The target was single-stranded DNA-binding protein: MNTLRNRVQLIGRLGSKVEIKNLDGGKTLGKVSMATNEYYKNQKGERVEETTWHNIVAWGKQADLLDKYTDKGSEIAIEGKLSNRSYEDKEGNKRYISEVVVQSILLMGDRKANVPAGAESEDDLPF

The starting binder was a 118-residue nanobody: EVQLVESGGGLVQPGGSLTLSCAASGFDVEVFPMAWYRQAPGKKRELVAAINNFSPPRYMDSVKGRFTISRDNAKNSVYLQMNSLRAEDTAVYYCARYGARRGTPTSWGQGTLVTVSS

The site spanned a target helix bearing Lys61, Leu65, Lys68 and Tyr69, strands that included Glu75 to Glu79 and Ser104 to Leu107, and a tail running from Met108 to Phe127. The nanobody approached it with its three binding loops, CDR1, CDR2 and CDR3. Residues are numbered sequentially along each chain, without an antibody numbering scheme.

Every structure and every effect on binding here was a computational prediction, with nothing measured. Each mutant was made from, and compared with, the best design so far, called the parent.

## Gly99 to Asn

On this prediction, changing Gly99 to Asn in CDR3 would make binding stronger. The glycine had only grazed the target's Gly109, whereas asparagine hydrogen-bonded to the backbone of Asp110. Nearby, binder Arg101 left target Phe127 and gained a salt bridge with Glu75 and a backbone hydrogen bond with Met108, though it also approached the like-charged Arg111. The added bonds probably helped secure the tail. Asn99 was carried forward.

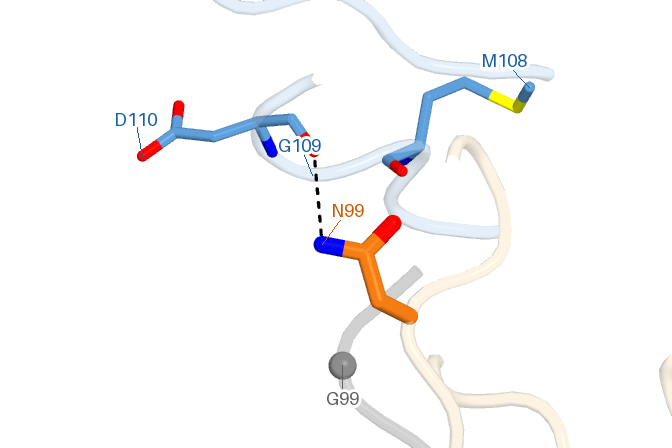
Gly99 to Asn, with the old residue in gray, the new in orange, and target Met108, Gly109 and Asp110 in blue. Throughout, dashed lines are the polar contacts of just the one model drawn; some don't hold up in repeat predictions, and the text doesn't count them.

## Phe32 to Ser

Applied to the parent, Phe32 to Ser was predicted to disfavor binding. This CDR1 ring had rested against the target's Tyr69 and Leu107, while serine hardly reached Leu106. A new backbone hydrogen bond between binder Ala100 and target Met108 apparently could not repay the lost hydrophobic contact.

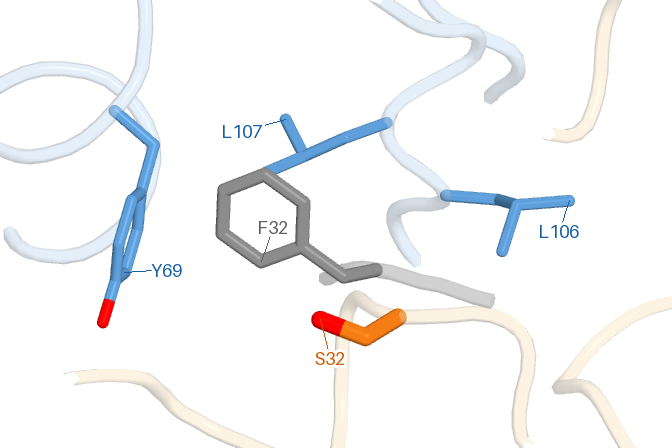
Phe32 to Ser, with target Tyr69, Leu106 and Leu107.

## Val31 to Trp

Val31 to Trp, in CDR1, was flagged for a large predicted loss of affinity. Valine had nestled among the target's Leu65, Tyr69, Ile105 and Leu107, its backbone hydrogen-bonded to that of Leu107. The mutant could not be placed reliably, so its contacts were unknown, but tryptophan was plausibly too big for this junction of helix and strand.

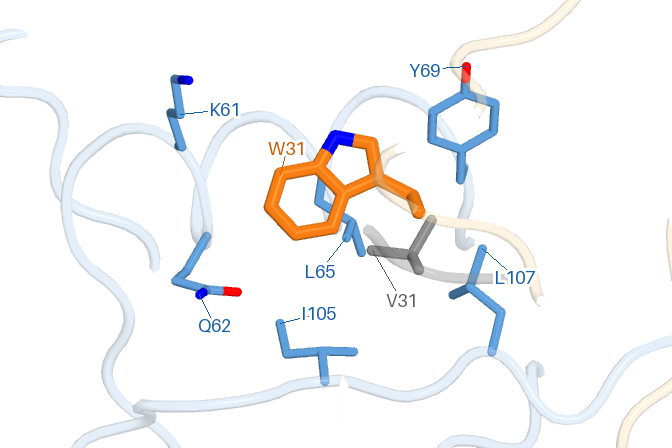
Val31 to Trp, with target Leu65, Tyr69, Ile105 and Leu107.

## Asp28 to Trp

The binder bearing Asp28 to Trp was expected to stick far worse than the parent. This CDR1 aspartate had lain against the target's Leu65 and Tyr69, forming a salt bridge with Lys68 and hydrogen bonds with Tyr69. No dependable structure emerged for the mutant, though a bulky, neutral ring could not have kept the salt bridge.

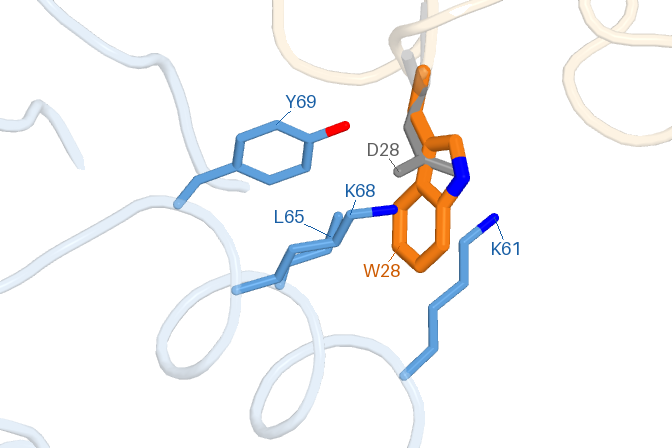
Asp28 to Trp, with target Leu65, Lys68 and Tyr69.

## Phe54 to Leu

As modelled, Phe54 to Leu in CDR2 would strengthen binding. Leucine kept the ring's contacts with target Ala77, Ile78, Glu79 and Leu106 but gave up Ser104 and Ile105. Elsewhere, binder Ala100 gained a backbone hydrogen bond with target Met108, and binder Arg102 lost touch with target Ala113. The smaller side chain may have sat more comfortably on the strands, but the contacts did not clearly explain the gain. Leu54 joined Asn99 in the parent.

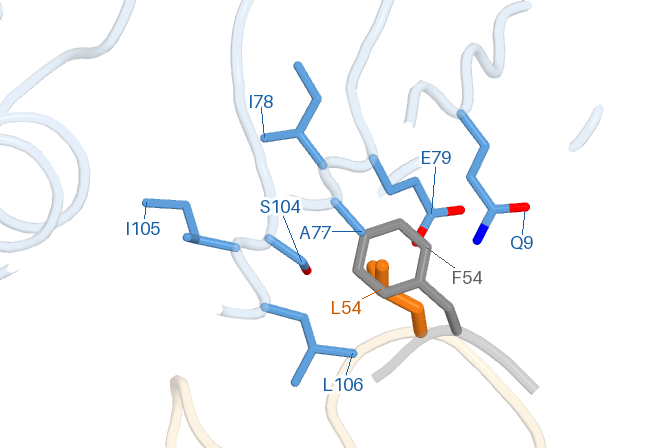
Phe54 to Leu, with target Ala77 to Glu79 and Ser104 to Leu106.

## Gly103 to Ala

In the parent's CDR3, Gly103 to Ala was computed to be about binding-neutral. Glycine had merely brushed the target's Pro126, and alanine made no lasting contact, so little seemed to be at stake. The parent kept Gly103.

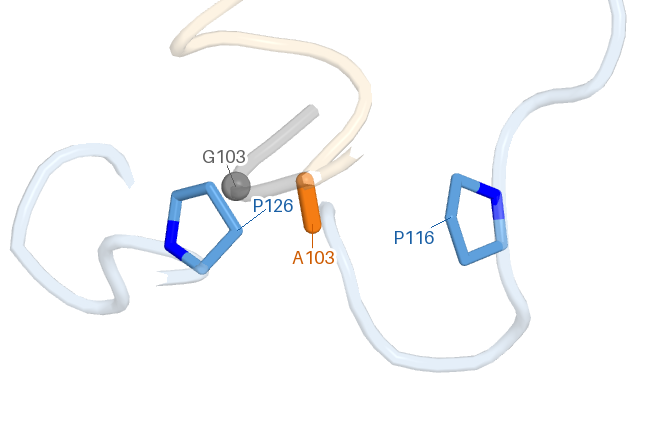
Gly103 to Ala, with target Pro116 and Pro126.

## Leu54 to Glu

The prediction for Leu54 to Glu was a large drop in affinity. Glutamate still touched the target's Ala77 and Leu106 and added a hydrogen bond to Ser104, but it lost Ile78 and brought a negative charge close to Glu79. The binder shifted on the target, probably because of that repulsion.

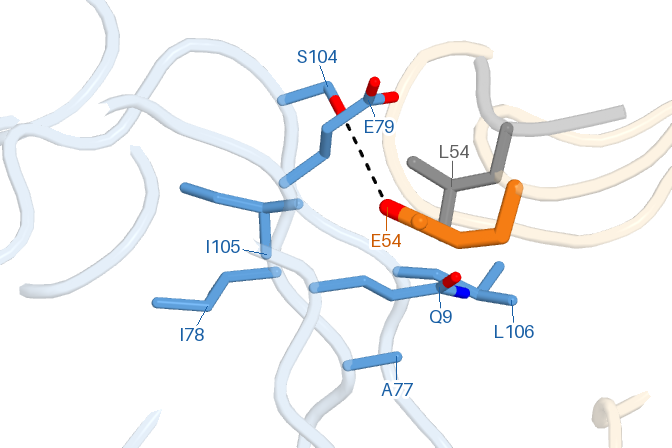
Leu54 to Glu, with target Ala77, Glu79, Ser104 and Leu106.

## Asn52 to Val and Leu54 to Asp

With both Asn52 to Val and Leu54 to Asp in CDR2, the binder was predicted to hold on far less well than the parent. Valine preserved asparagine's contacts with target Leu106 and Phe127. Aspartate traded leucine's packing for a hydrogen bond to target Ser104 and a place beside the like-charged Glu79. The binder moved, and its Asn53 and Ala100 lost their hydrogen bonds to the target backbone. The resemblance to the Glu54 mutant made the acid the likelier cause, although neither substitution was tested alone.

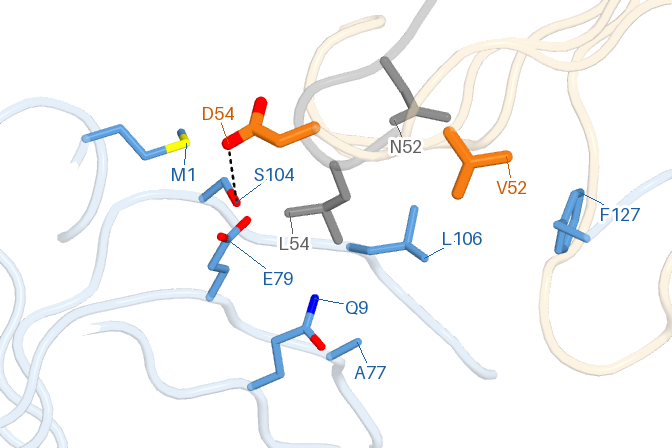
Asn52 to Val and Leu54 to Asp, with target Glu79, Ser104, Leu106 and Phe127.

## Ser55 to Leu

By this calculation, Ser55 to Leu in CDR2 would leave binding much the same. Leucine settled against the target's Phe127, which serine had only skimmed, but the extra contact brought no evident benefit. Ser55 stayed.

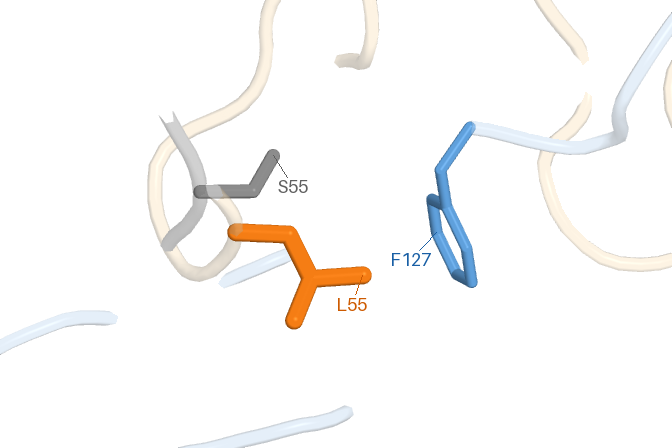
Ser55 to Leu, with target Phe127.

## Asn52 to Tyr and Tyr98 to Val

Applied together, Asn52 to Tyr and Tyr98 to Val favored binding in the prediction. Tyr52 retained contact with the target's Leu106 and Phe127 and also reached Leu125. In CDR3, Val98 met Leu125 too, where the parent's tyrosine had made no stable contact. Binder Ala100 gained target Leu106 but lost its backbone bond with Met108, binder Leu54 let go of Leu106, and binder Arg101 drew near target Arg13.

Better hydrophobic packing around the end of the tail was a reasonable explanation, though the credit could not be divided. Both substitutions were carried forward.

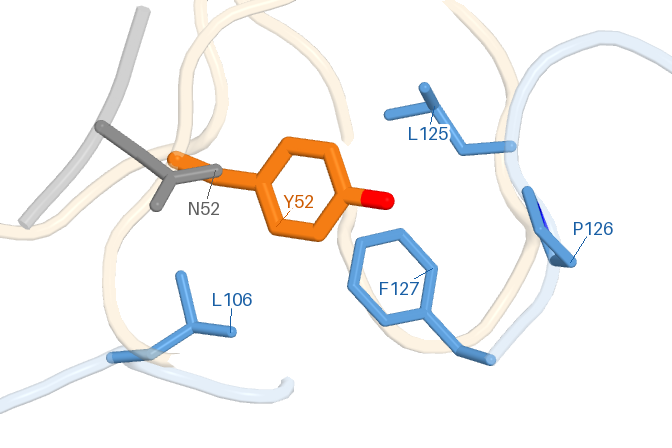
Asn52 to Tyr, with target Leu106, Leu125, Pro126 and Phe127.

## Glu30 to Trp

Glu30 to Trp, in CDR1, came with a steep computed loss of affinity. Glutamate had formed a salt bridge with the target's Lys61, hydrogen-bonded to Gln62 and touched Leu65. Tryptophan lay against Lys61 and Leu65 with neither polar interaction, suggesting that bulk was no substitute for matching the helix's charge.

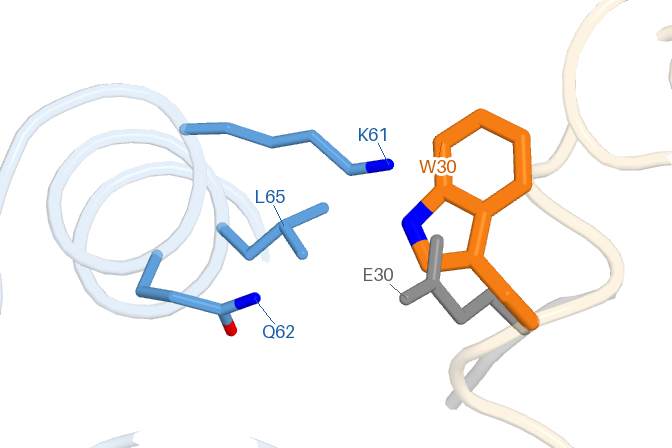
Glu30 to Trp, with target Lys61, Gln62 and Leu65.

## Tyr52 to Asp and Asn99 to Tyr

The binder carrying Tyr52 to Asp and Asn99 to Tyr was expected to stick much more weakly than the parent. Asp52 kept target Leu106 but lost Leu125 and Phe127, although binder Ala50 picked up the latter. Tyr99 leaned on target Gly109 and lacked the hydrogen bond to Asp110. Either change, or both, could have loosened the hold on the tail.

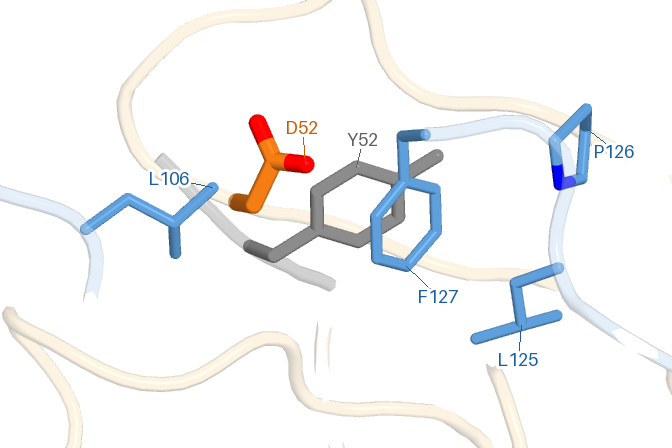
Tyr52 to Asp, with target Leu106, Leu125, Pro126 and Phe127.

## Asn53 to Leu

On this prediction, Asn53 to Leu in CDR2 would weaken binding. Asparagine had touched target Ser104 and hydrogen-bonded to the backbone of Ile105. Leucine gave up that bond and spread across Ala77, Ile78 and Ser104 to Leu106. Meanwhile, binder Leu54 lost target Ala77 and Ile78, and binder Tyr52 lost Leu106. The new packing thus seemed to come at its neighbors' expense, and a fresh hydrogen bond from binder Ser55 to target Phe127 did not make up the difference.

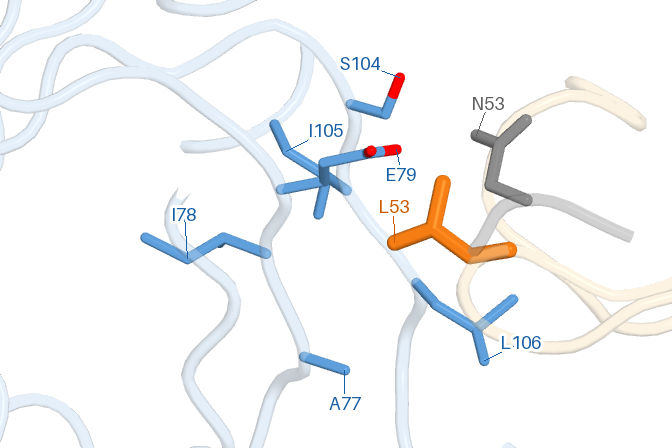
Asn53 to Leu, with target Ala77 to Glu79 and Ser104 to Leu106.

## Arg102 to Asp

Introduced into the parent's CDR3, Arg102 to Asp was modelled as roughly binding-neutral. Arginine had lain along the target's Arg111 and Ala113, while aspartate scarcely met Lys112. Tolerance of a full charge reversal suggested that this side chain contributed little. The parent kept Arg102.

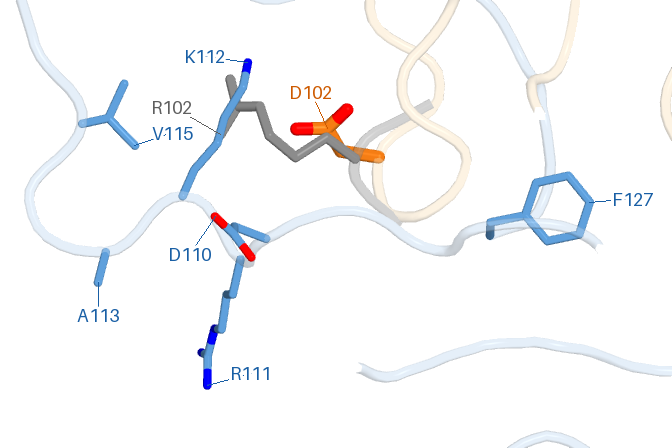
Arg102 to Asp, with target Arg111, Lys112 and Ala113.

## Leu54 to Phe and Arg101 to Gly

The pairing of Leu54 to Phe and Arg101 to Gly was flagged for a predicted affinity loss. Phenylalanine added contacts with target Ile105 and Leu106. Glycine kept the backbone bond with target Met108 and removed the positive charge near Arg13 and Arg111, but sacrificed the salt bridge with Glu75, a hydrogen bond to Gly109 and packing against Arg111. Since Phe54 had already fared worse than leucine in an earlier parent, the loss could not be assigned to Gly101 alone.

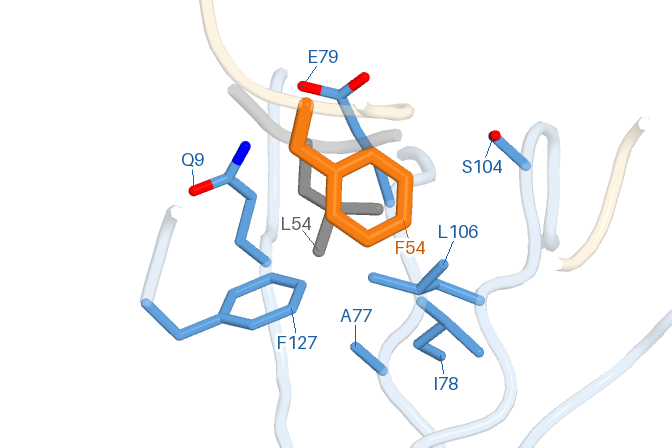
Leu54 to Phe, with target Ala77, Ile78, Glu79, Ser104 and Leu106.

## Leu54 to Met

The binder bearing Leu54 to Met was predicted to stick about as well as the parent. Methionine kept target Ala77, Ile78 and Glu79 and exchanged Ser104 for Gln9, Ile105 and Leu106. A similarly sized hydrophobic side chain apparently did the same job, and Leu54 stayed.

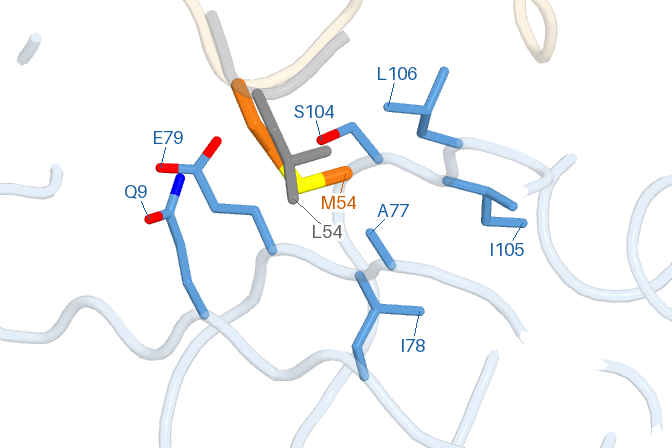
Leu54 to Met, with target Gln9, Ala77 to Glu79 and Ser104 to Leu106.

## What the predictions favored

The best design combined Asn52 to Tyr, Phe54 to Leu, Tyr98 to Val and Gly99 to Asn. Its interface was modelled with confidence, and it was predicted to bind far better than the start.

Its sequence was: EVQLVESGGGLVQPGGSLTLSCAASGFDVEVFPMAWYRQAPGKKRELVAAIYNLSPPRYMDSVKGRFTISRDNAKNSVYLQMNSLRAEDTAVYYCARVNARRGTPTSWGQGTLVTVSS

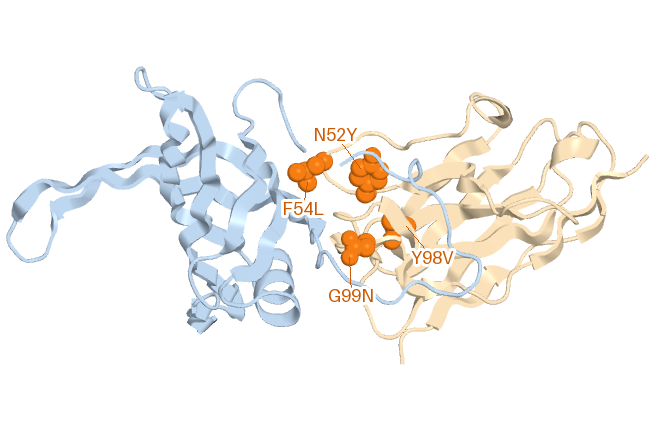
The whole final complex, with the target in pale blue, the binder in pale orange and the side chains that differ from the start as orange spheres.

Along the target's helix, the predictions favored acids at binder positions 28 and 30, facing Lys68 and Lys61, with a compact valine at 31 and an aromatic ring at 32. Tryptophan at 28, 30 or 31 was very costly, and serine at 32 also hurt.

On the strands, they favored an asparagine at binder position 53 to hydrogen-bond with the target backbone, and a medium-sized hydrophobic residue, leucine or methionine, at 54. The choices to avoid were leucine at 53 and especially an acid at 54, beside target Glu79.

Against the tail, they favored binder Asn99 for its hydrogen bond and the Tyr52 and Val98 pair around target Leu125. Binder Arg101 was probably worth keeping for its salt bridge, although it was never changed alone. Positions 55, 102 and 103 tolerated the substitutions tried. Across the site, matching size, charge and hydrogen bonding counted for more in these predictions than simply touching more of the target.